# Design review: a minibinder against a methyltransferase DNA-binding domain protein

The surface covered by the binder consisted of two neighboring patches: the target's N-terminal segment and first helix, and a later helix end with its adjoining loop. Both mixed tryptophan and proline side chains with acidic ones. The target was a methylated-DNA-[protein]-cysteine S-methyltransferase DNA binding domain-containing protein from Planctomycetaceae, and the sequence used may represent one domain of it.

Target sequence: MASTRAPAVAEVLWELKRADKLATYCNIATRAGFSAGANGRAMITCMKTIRRDWPHLQWWRAIRDDRTVLAGEHAEELEEWGATITPSEEDRVLVEFDEETKLMIWNEDGSQELANASDDDSEDNDEGGEEE

Starting minibinder, 77 residues: SLAGMSPEERREFEALRRLSRRQLDDVAEKIERGRFSEEVRREMERMYEELRRLFAENRFDDFKRLLREFYEIIERQ

The two are predicted to dock like this:
């Protein structure tokens, strides 16, 4: 539901902070129980709410599916974190980082019923499954 | 008020509660692990007690405001 989107995304950002990883809009939205929509519109709306209501969360860990972010504050946070930033289109930059170790992926084997299982509210202990 | 929630309101309430619980635990960890002056530590501990009260009372808007103030102190240290 639209009313639960921002808090759910905020919980996903908490998972990313604890794992010290980044994630794409599509994967964050799926983890939080919704579709990011065309061009990530639903996620952009959630991120505006998160930056307003929970500015202490590391919102910058969410990046677009094409690995770009807006130049400025978002790029600066990622560069400080350790990503390599290169110019892209107009006001966007490409974020380069070690995706093999620093990109969070929650459905490693494409488990067929993951959507049913992932709707469970008990998500805080599944961060350690990347090795598989 | 809790008994009268729609399913959507209940899901939002539960999401806010889980998030706030995690944030409250992080506040406690920051106070325990941080190196702060005695004056700052006392203020942070006072804020933690108020956060606990607001969480217990499900006053999420007030909780969010005070939580923001807490992390602003962290940033200044």
């Amino acid at each position: 539901m639209a009313s639960t989107r921002a808090p759910a995304v905020a919980e996903v950002l908490w998972e990313l902070k604890r794992a010290d990883k980044l994630a794409t809009y599509c994967n964050i939205a799926t983890r939080a129980g919704f579709s990011a929509g065309a061009n990530g519109r639903a996620m952009i709306t959630c991120m505006k709410t998160i930056r307003r209501d929970w500015p202490h969360l590391q919102w910058w860990r969410a990046i677009r599916d094409d690995r770009t972010v807006l130049a400025g504050e978002h790029a600066e946070e990622l560069e400080e974190w350790g990503a390599t930033i290169t110019p892209s289109e107009e006001d966007r930059v490409l974020v380069e980082f070690d995706e093999e170790t620093k990109l969070m992926i929650w459905n490693e084997d494409g488990s067929q019923e993951l959507a049913n299982a992932s709707d469970d509210d008990s998500e805080d202990n599944d961060e350690g499954g990347e090795e598989e | 008020s809790l008994a009268g929630m729609s399913p959507e309101e209940r899901r939002e309430f539960e999401a806010l509660r889980r998030l706030s619980r995690r944030q409250l635990d992080d506040v406690a960890e920051k106070i325990e692990r941080g190196r702060f002056s005695e004056e700052v530590r006392r203020e942070m501990e006072r804020m933690y007690e108020e956060l606990r009260r607001l969480f217990a009372e499900n006053r999420f808007d007030d909780f969010k405001r005070l939580l923001r103030e807490f992390y602003e102190i962290i940033e200044r240290q």

Binder helix 1 ran along target T4, P7, A10, E11 and W14, while helix 3 faced target D53, W54, P55 and H56. All structures and binding effects described here came from computation and have yet to be checked by experiment. Each mutant was built from, and compared with, the baseline, meaning the best design up to that point.

## 1. R22N

Binder R22, in helix 1, rested against target W14. Replacing it with asparagine was predicted to impair binding. The mutant could not be placed reliably on the target, but a shorter side chain probably covered less of the indole ring than arginine had.

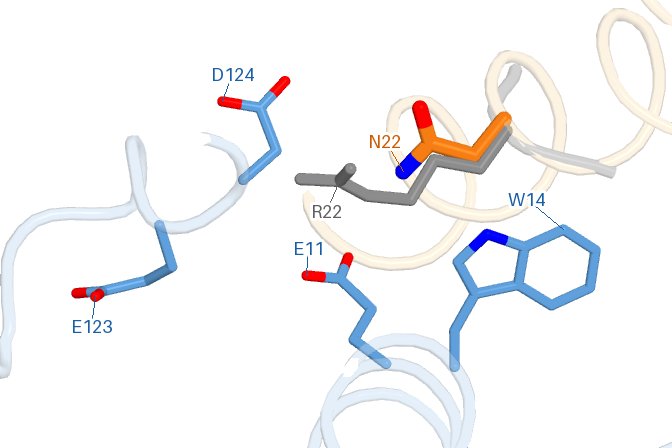
R22N, with the old side chain in gray, the new one in orange, and target residues including E11 and W14 in blue. The close-ups each come from a single predicted structure, whose polar contacts are dashed; the text goes by what most predictions agree on, which may be fewer bonds.

## 2. E8D+K30V

In helix 1, binder E8 grazed target T4, and binder K30 lay near the similarly charged target K17. Predicted affinity increased, and both substitutions entered the baseline. Neither new residue made a lasting target contact, and binder Q23 lost its contact with target W14. Relief of the repulsion between lysines was a plausible cause, although neither substitution was tested alone.

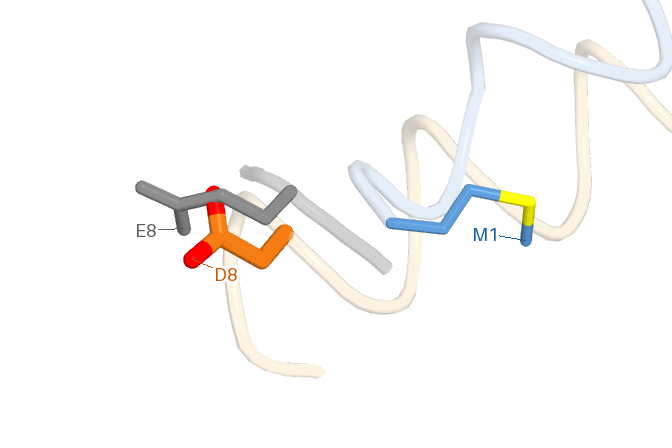
E8D, shown with target M1.

## 3. E12K

Binder E12, in helix 1, touched target S3 in the new baseline. Reversing its charge made the design less likely to bind, by the model. The lysine lay against target T4 instead, a small change in contacts that did not clearly explain the result.

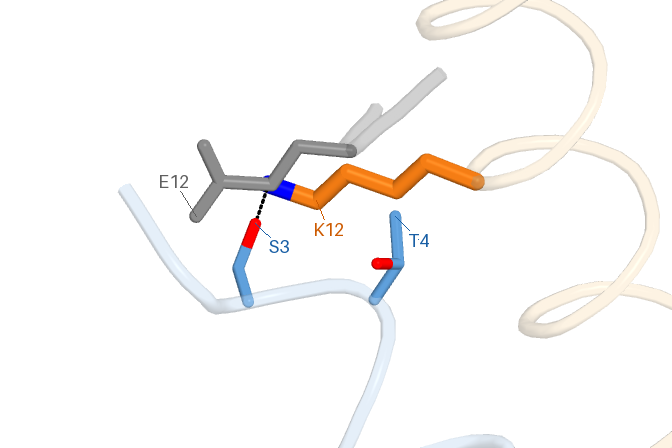
E12K beside target S3 and T4.

## 4. A15L+R22E

On helix 1, binder A15 sat against target T4 and P7, while binder R22 touched target W14 and formed a salt bridge with target E11. Together the substitutions were predicted to be strongly deleterious. No dependable binding mode emerged. Leucine may have crowded the target helix, and glutamate may have repelled target E11, but their effects could not be separated.

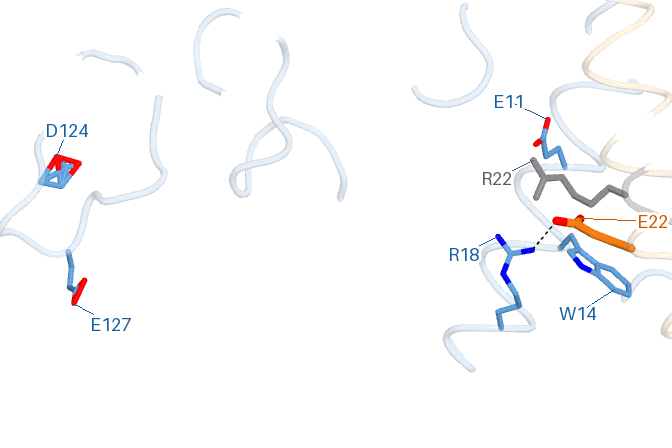
R22E with nearby target residues, including E11, W14 and R18.

## 5. L67Y

Binder L67, in helix 3, contacted target H56. With tyrosine there, predicted affinity decreased sharply. The model did not settle on an arrangement for the complex, possibly because the space beside the histidine could not accommodate a longer, rigid ring.

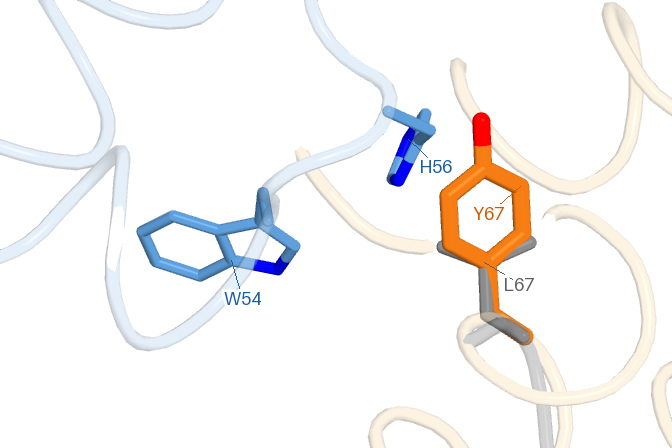
L67Y overlaid on the baseline pose, with target W54 and H56.

## 6. A15Q

The methyl group of binder A15 faced target T4 and P7. Glutamine was predicted to destabilize the complex severely, and the binder's position became uncertain. The likely problem was size, since an alanine that already touches the target may leave little room for a longer side chain.

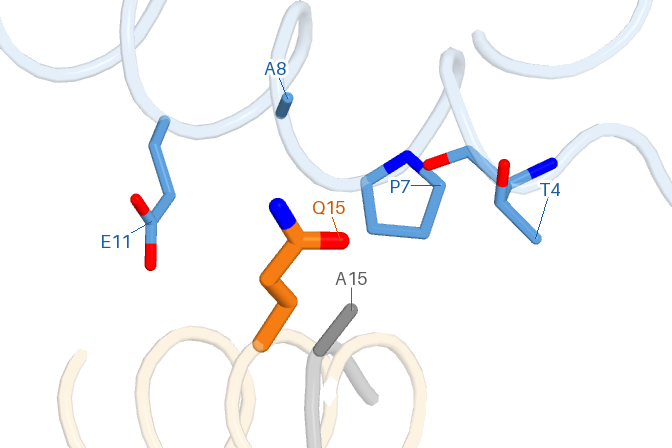
A15Q among target T4, P7, A8 and E11.

## 7. A15L+E29H

Binder A15 adjoined target T4 and P7, whereas binder E29, farther along helix 1, only brushed target R18. By the model, this mutant was far less likely to bind, and it yielded no trustworthy contacts. The glutamine result made crowding at position 15 a reasonable suspicion, but a contribution from E29H could not be excluded.

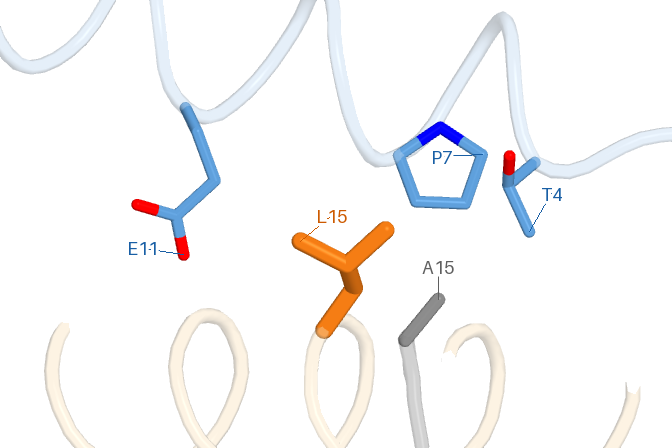
A15L with target T4, P7 and E11.

## 8. K64L+L67F

In helix 3, binder K64 lay across target D53 and W54 and formed a salt bridge with the aspartate, while binder L67 met target H56. The pair was predicted to impair binding greatly. The bound geometry was unresolved. Phenylalanine may have fitted as poorly as tyrosine at position 67, though this mutant isolated neither substitution.

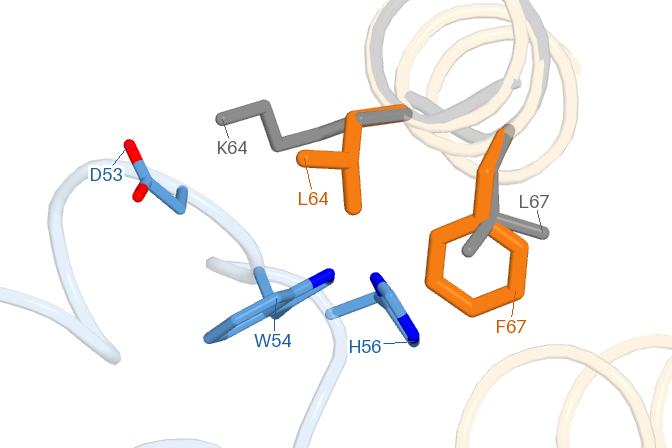
K64L+L67F overlaid on the baseline pose, with target D53, W54 and H56.

## 9. R22W

Binder R22 paired with the charge of target E11 and leaned on target W14. Tryptophan brought a large decrease in predicted affinity, leaving no credible placement for the binder. Two indole rings can stack, but this site apparently suited the flexible reach and positive charge of arginine better.

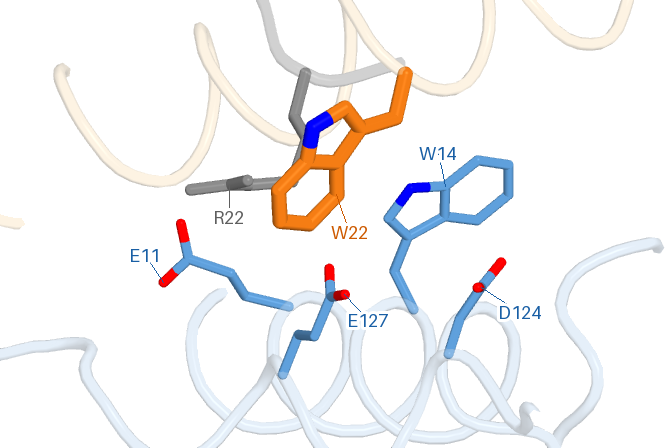
R22W near target E11, W14, D124 and E127.

## 10. K64I

Binder K64 touched target D53 and W54, with its amino group paired to the aspartate. Isoleucine was predicted to stabilize the complex substantially, and it was carried forward.

Binder I64 kept contact with both target residues without the salt bridge. The pose shifted, and binder R68 gained a contact with target D53. An exposed salt bridge often contributes little because water competes for both charges, so a branched hydrocarbon beside the tryptophan may have been worth more. The result also pointed suspicion toward L67F in mutant 8, although leucine and isoleucine need not behave alike.

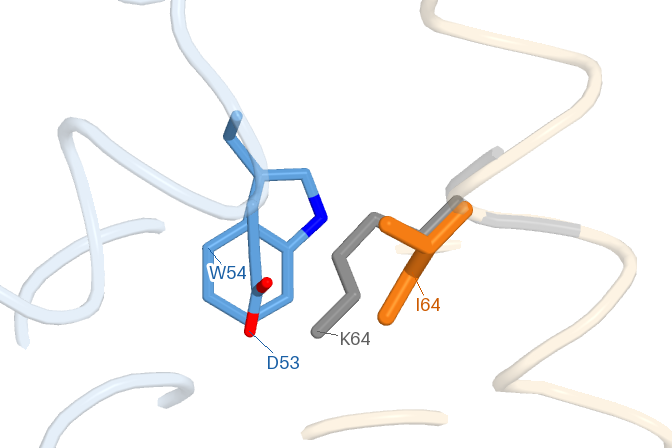
K64I with target D53 and W54, the earlier binder overlaid on the mutant's pose.

## 11. L67Y

Tyrosine was tried at position 67 in the baseline containing I64, where binder L67 still met target H56. It was again predicted to be highly deleterious, with no well-defined complex. The same outcome in two backgrounds strengthened the inference that an aromatic ring fitted poorly here.

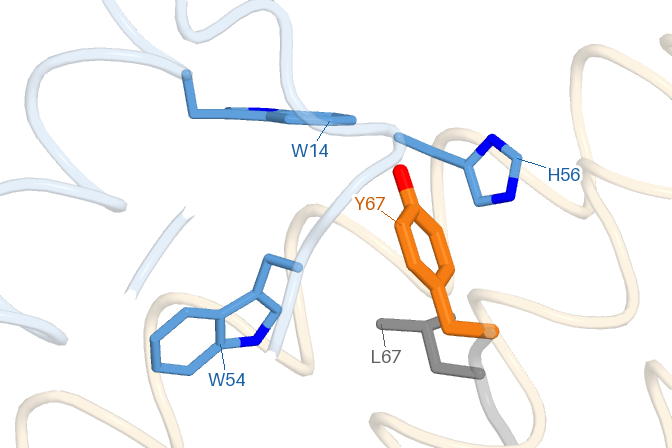
L67Y with target W14, W54 and H56.

## 12. L19F

Binder L19, in helix 1, spanned the two target patches by touching A10 and W54. Predicted affinity fell steeply with phenylalanine. The new contacts could not be established, but the broad, flat ring probably could not fit the junction as leucine did, despite being hydrophobic too.

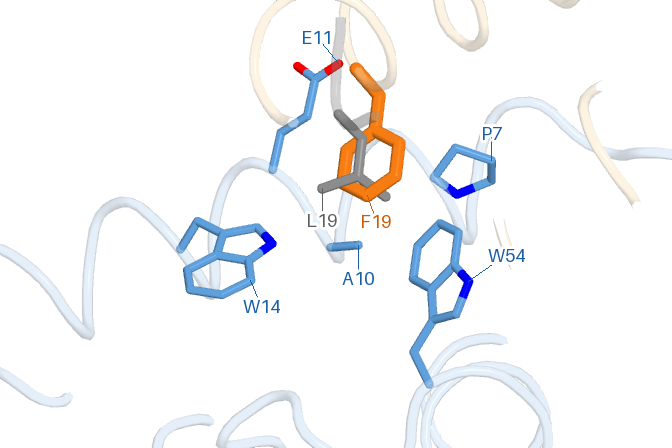
L19F surrounded by target P7, A10, E11, W14 and W54.

## 13. L19P

Proline replaced the same binder leucine between target A10 and W54. The model rated this mutant much less likely to bind and gave it no firm orientation. Proline lacks the backbone NH needed for helical hydrogen bonding, so it may have distorted helix 1 as well as removing the leucine's contacts.

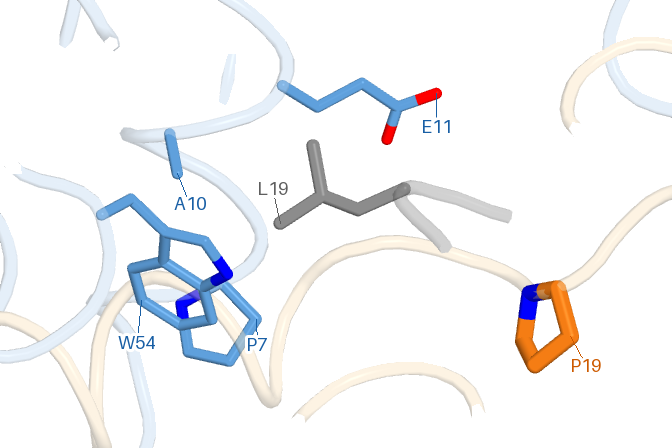
L19P overlaid on the baseline pose, with target P7, A10, E11 and W54.

## 14. Y71M

Binder Y71, one turn beyond L67 in helix 3, also lay against target H56. Methionine was predicted to impair binding severely. Although no reliable structure was available to show why, a flexible thioether may have been a poor replacement for a flat ring next to the histidine.

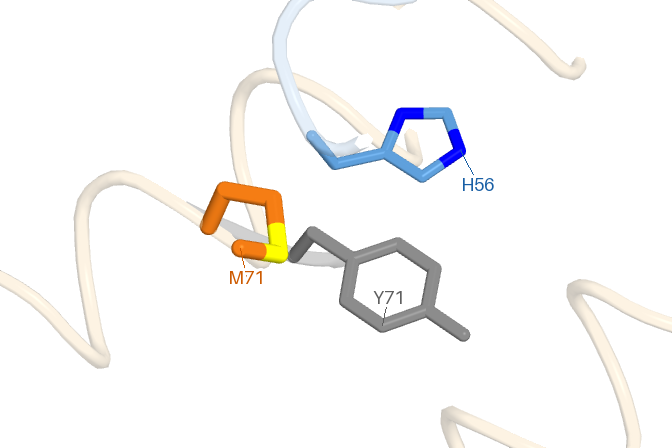
Y71M beside target H56.

## 15. A15S

In this baseline, binder A15 touched target P7. Serine was predicted to improve binding and joined the baseline.

Binder S15 contacted target P7 and A8 and formed a hydrogen bond with target E11. The pose moved as well: binder R22 lost its salt bridge to target E11, and binder R11 approached the likewise positive target R5. Serine was probably small enough to fit where glutamine had not, and its added hydrogen bond may have helped offset those electrostatic costs.

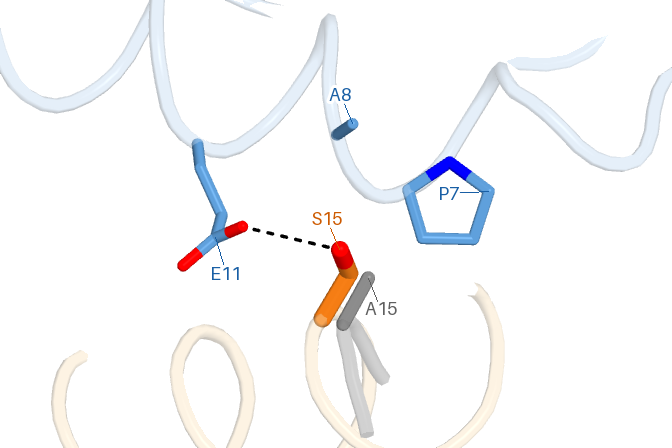
A15S with target P7, A8 and E11.

## 16. E12L

Binder E12 now sat against target T4. Leucine was predicted to destabilize the complex markedly. It touched target T4 and P7, while binder S15 lost its contact with that proline. Binder D26 gained a salt bridge with target K17, and binder R11 was no longer close to target R5. Several of these changes looked favorable, so the contacts did not readily explain the loss, though leucine may have disturbed the fit around binder S15.

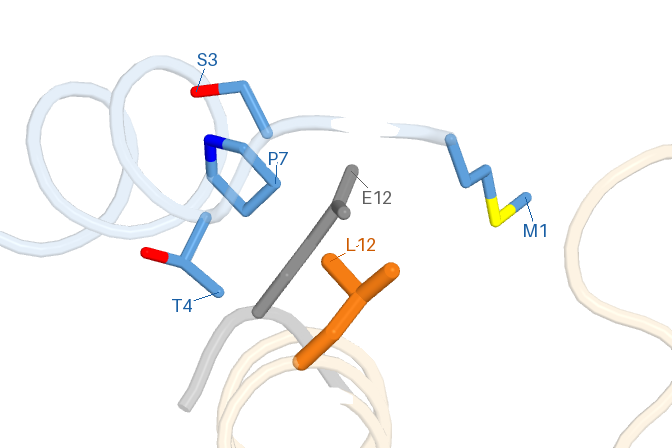
E12L with target M1, S3, T4 and P7.

## 17. R22L

Binder R22 still rested on target W14, now without its salt bridge. Predicted affinity decreased greatly with leucine. The new residue kept the tryptophan contact and binder Q23 regained one, but binder D26 lost its hydrogen bond to that same target residue. Hydrophobic contact alone therefore seemed insufficient, and arginine may have helped position binder D26, one helical turn away.

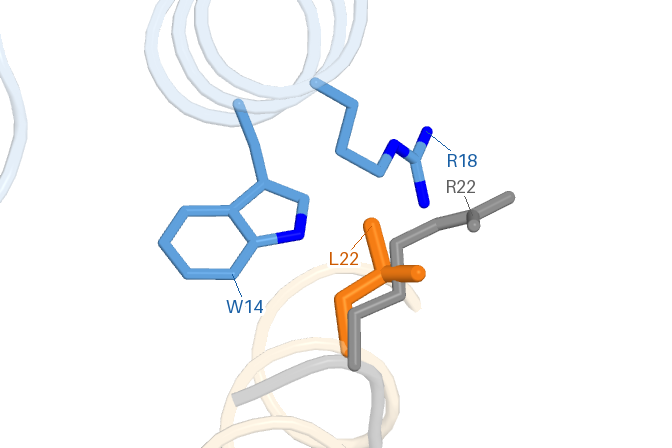
R22L next to target W14 and R18.

## 18. E12N

Asparagine replaced binder E12 at its contact with target T4. The substitution was predicted to be roughly neutral, and the baseline kept glutamate. Binder N12 touched target T4 and P7, as leucine had, but without the changes elsewhere. Negative charge thus appeared dispensable, with an uncharged polar residue tolerated better than lysine or leucine.

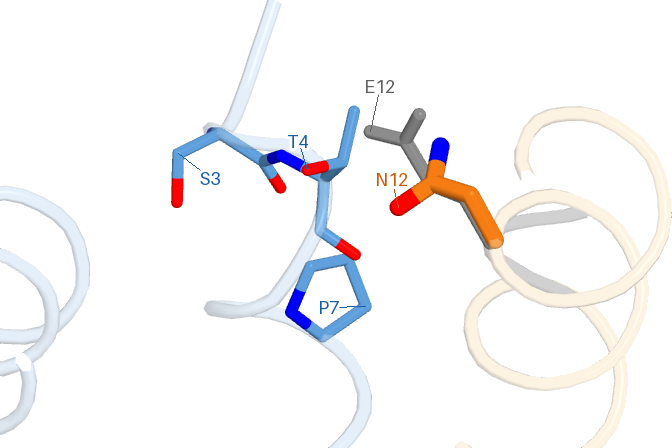
E12N with target S3, T4 and P7.

## 19. D26L

Binder D26, in helix 1, formed a hydrogen bond with target W14. Leucine made binding far less likely, by the model, and left the docking geometry in doubt. Its side chain cannot accept a hydrogen bond from the indole NH, a likely explanation that agreed with the loss of this bond in mutant 17.

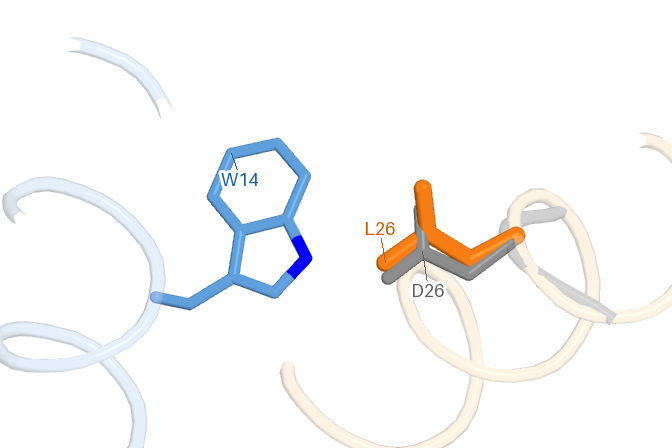
D26L overlaid on the baseline pose, with target W14.

## The final design and what the predictions favored

The best design was mutant 15, which carried E8D+A15S+K30V+K64I. Its predicted affinity was much higher than that of the starting design, and its interface was modelled with confidence.

Final sequence: SLAGMSPDERREFESLRRLSRRQLDDVAEVIERGRFSEEVRREMERMYEELRRLFAENRFDDFIRLLREFYEIIERQ

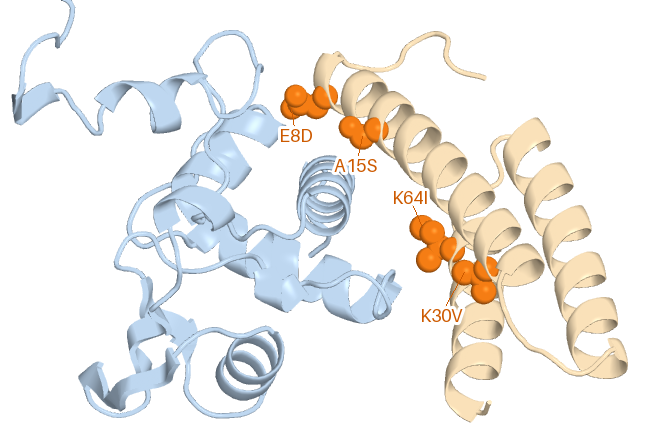
The final complex, with the target in pale blue, the binder in pale orange, and the side chains changed from the start as orange spheres.

Along binder helix 1, the predictions favored a small residue at position 15, preferably serine bonding to target E11, and leucine at 19 between target A10 and W54. Target W14 was best served by arginine at binder position 22 and a hydrogen-bond acceptor, aspartate, at 26. Position 12 accepted glutamate or asparagine. Binder L16, R18 and Q23 also made contacts, with target P7 and W54, E11, and H56 respectively, but were never varied. Binder D8 and V30 were supported only as a pair.

On helix 3, the predictions favored isoleucine over lysine at 64, beside target D53 and W54, and leucine at 67 with tyrosine at 71 around target H56. Binder R68, also never varied, hydrogen-bonded to the backbone of target R52. By the model, the choices to avoid were bulk at binder position 15, aromatic rings at 19, 22 or 67, proline at 19, lysine or leucine at 12, methionine at 71, and the loss of either arginine or aspartate beside target W14.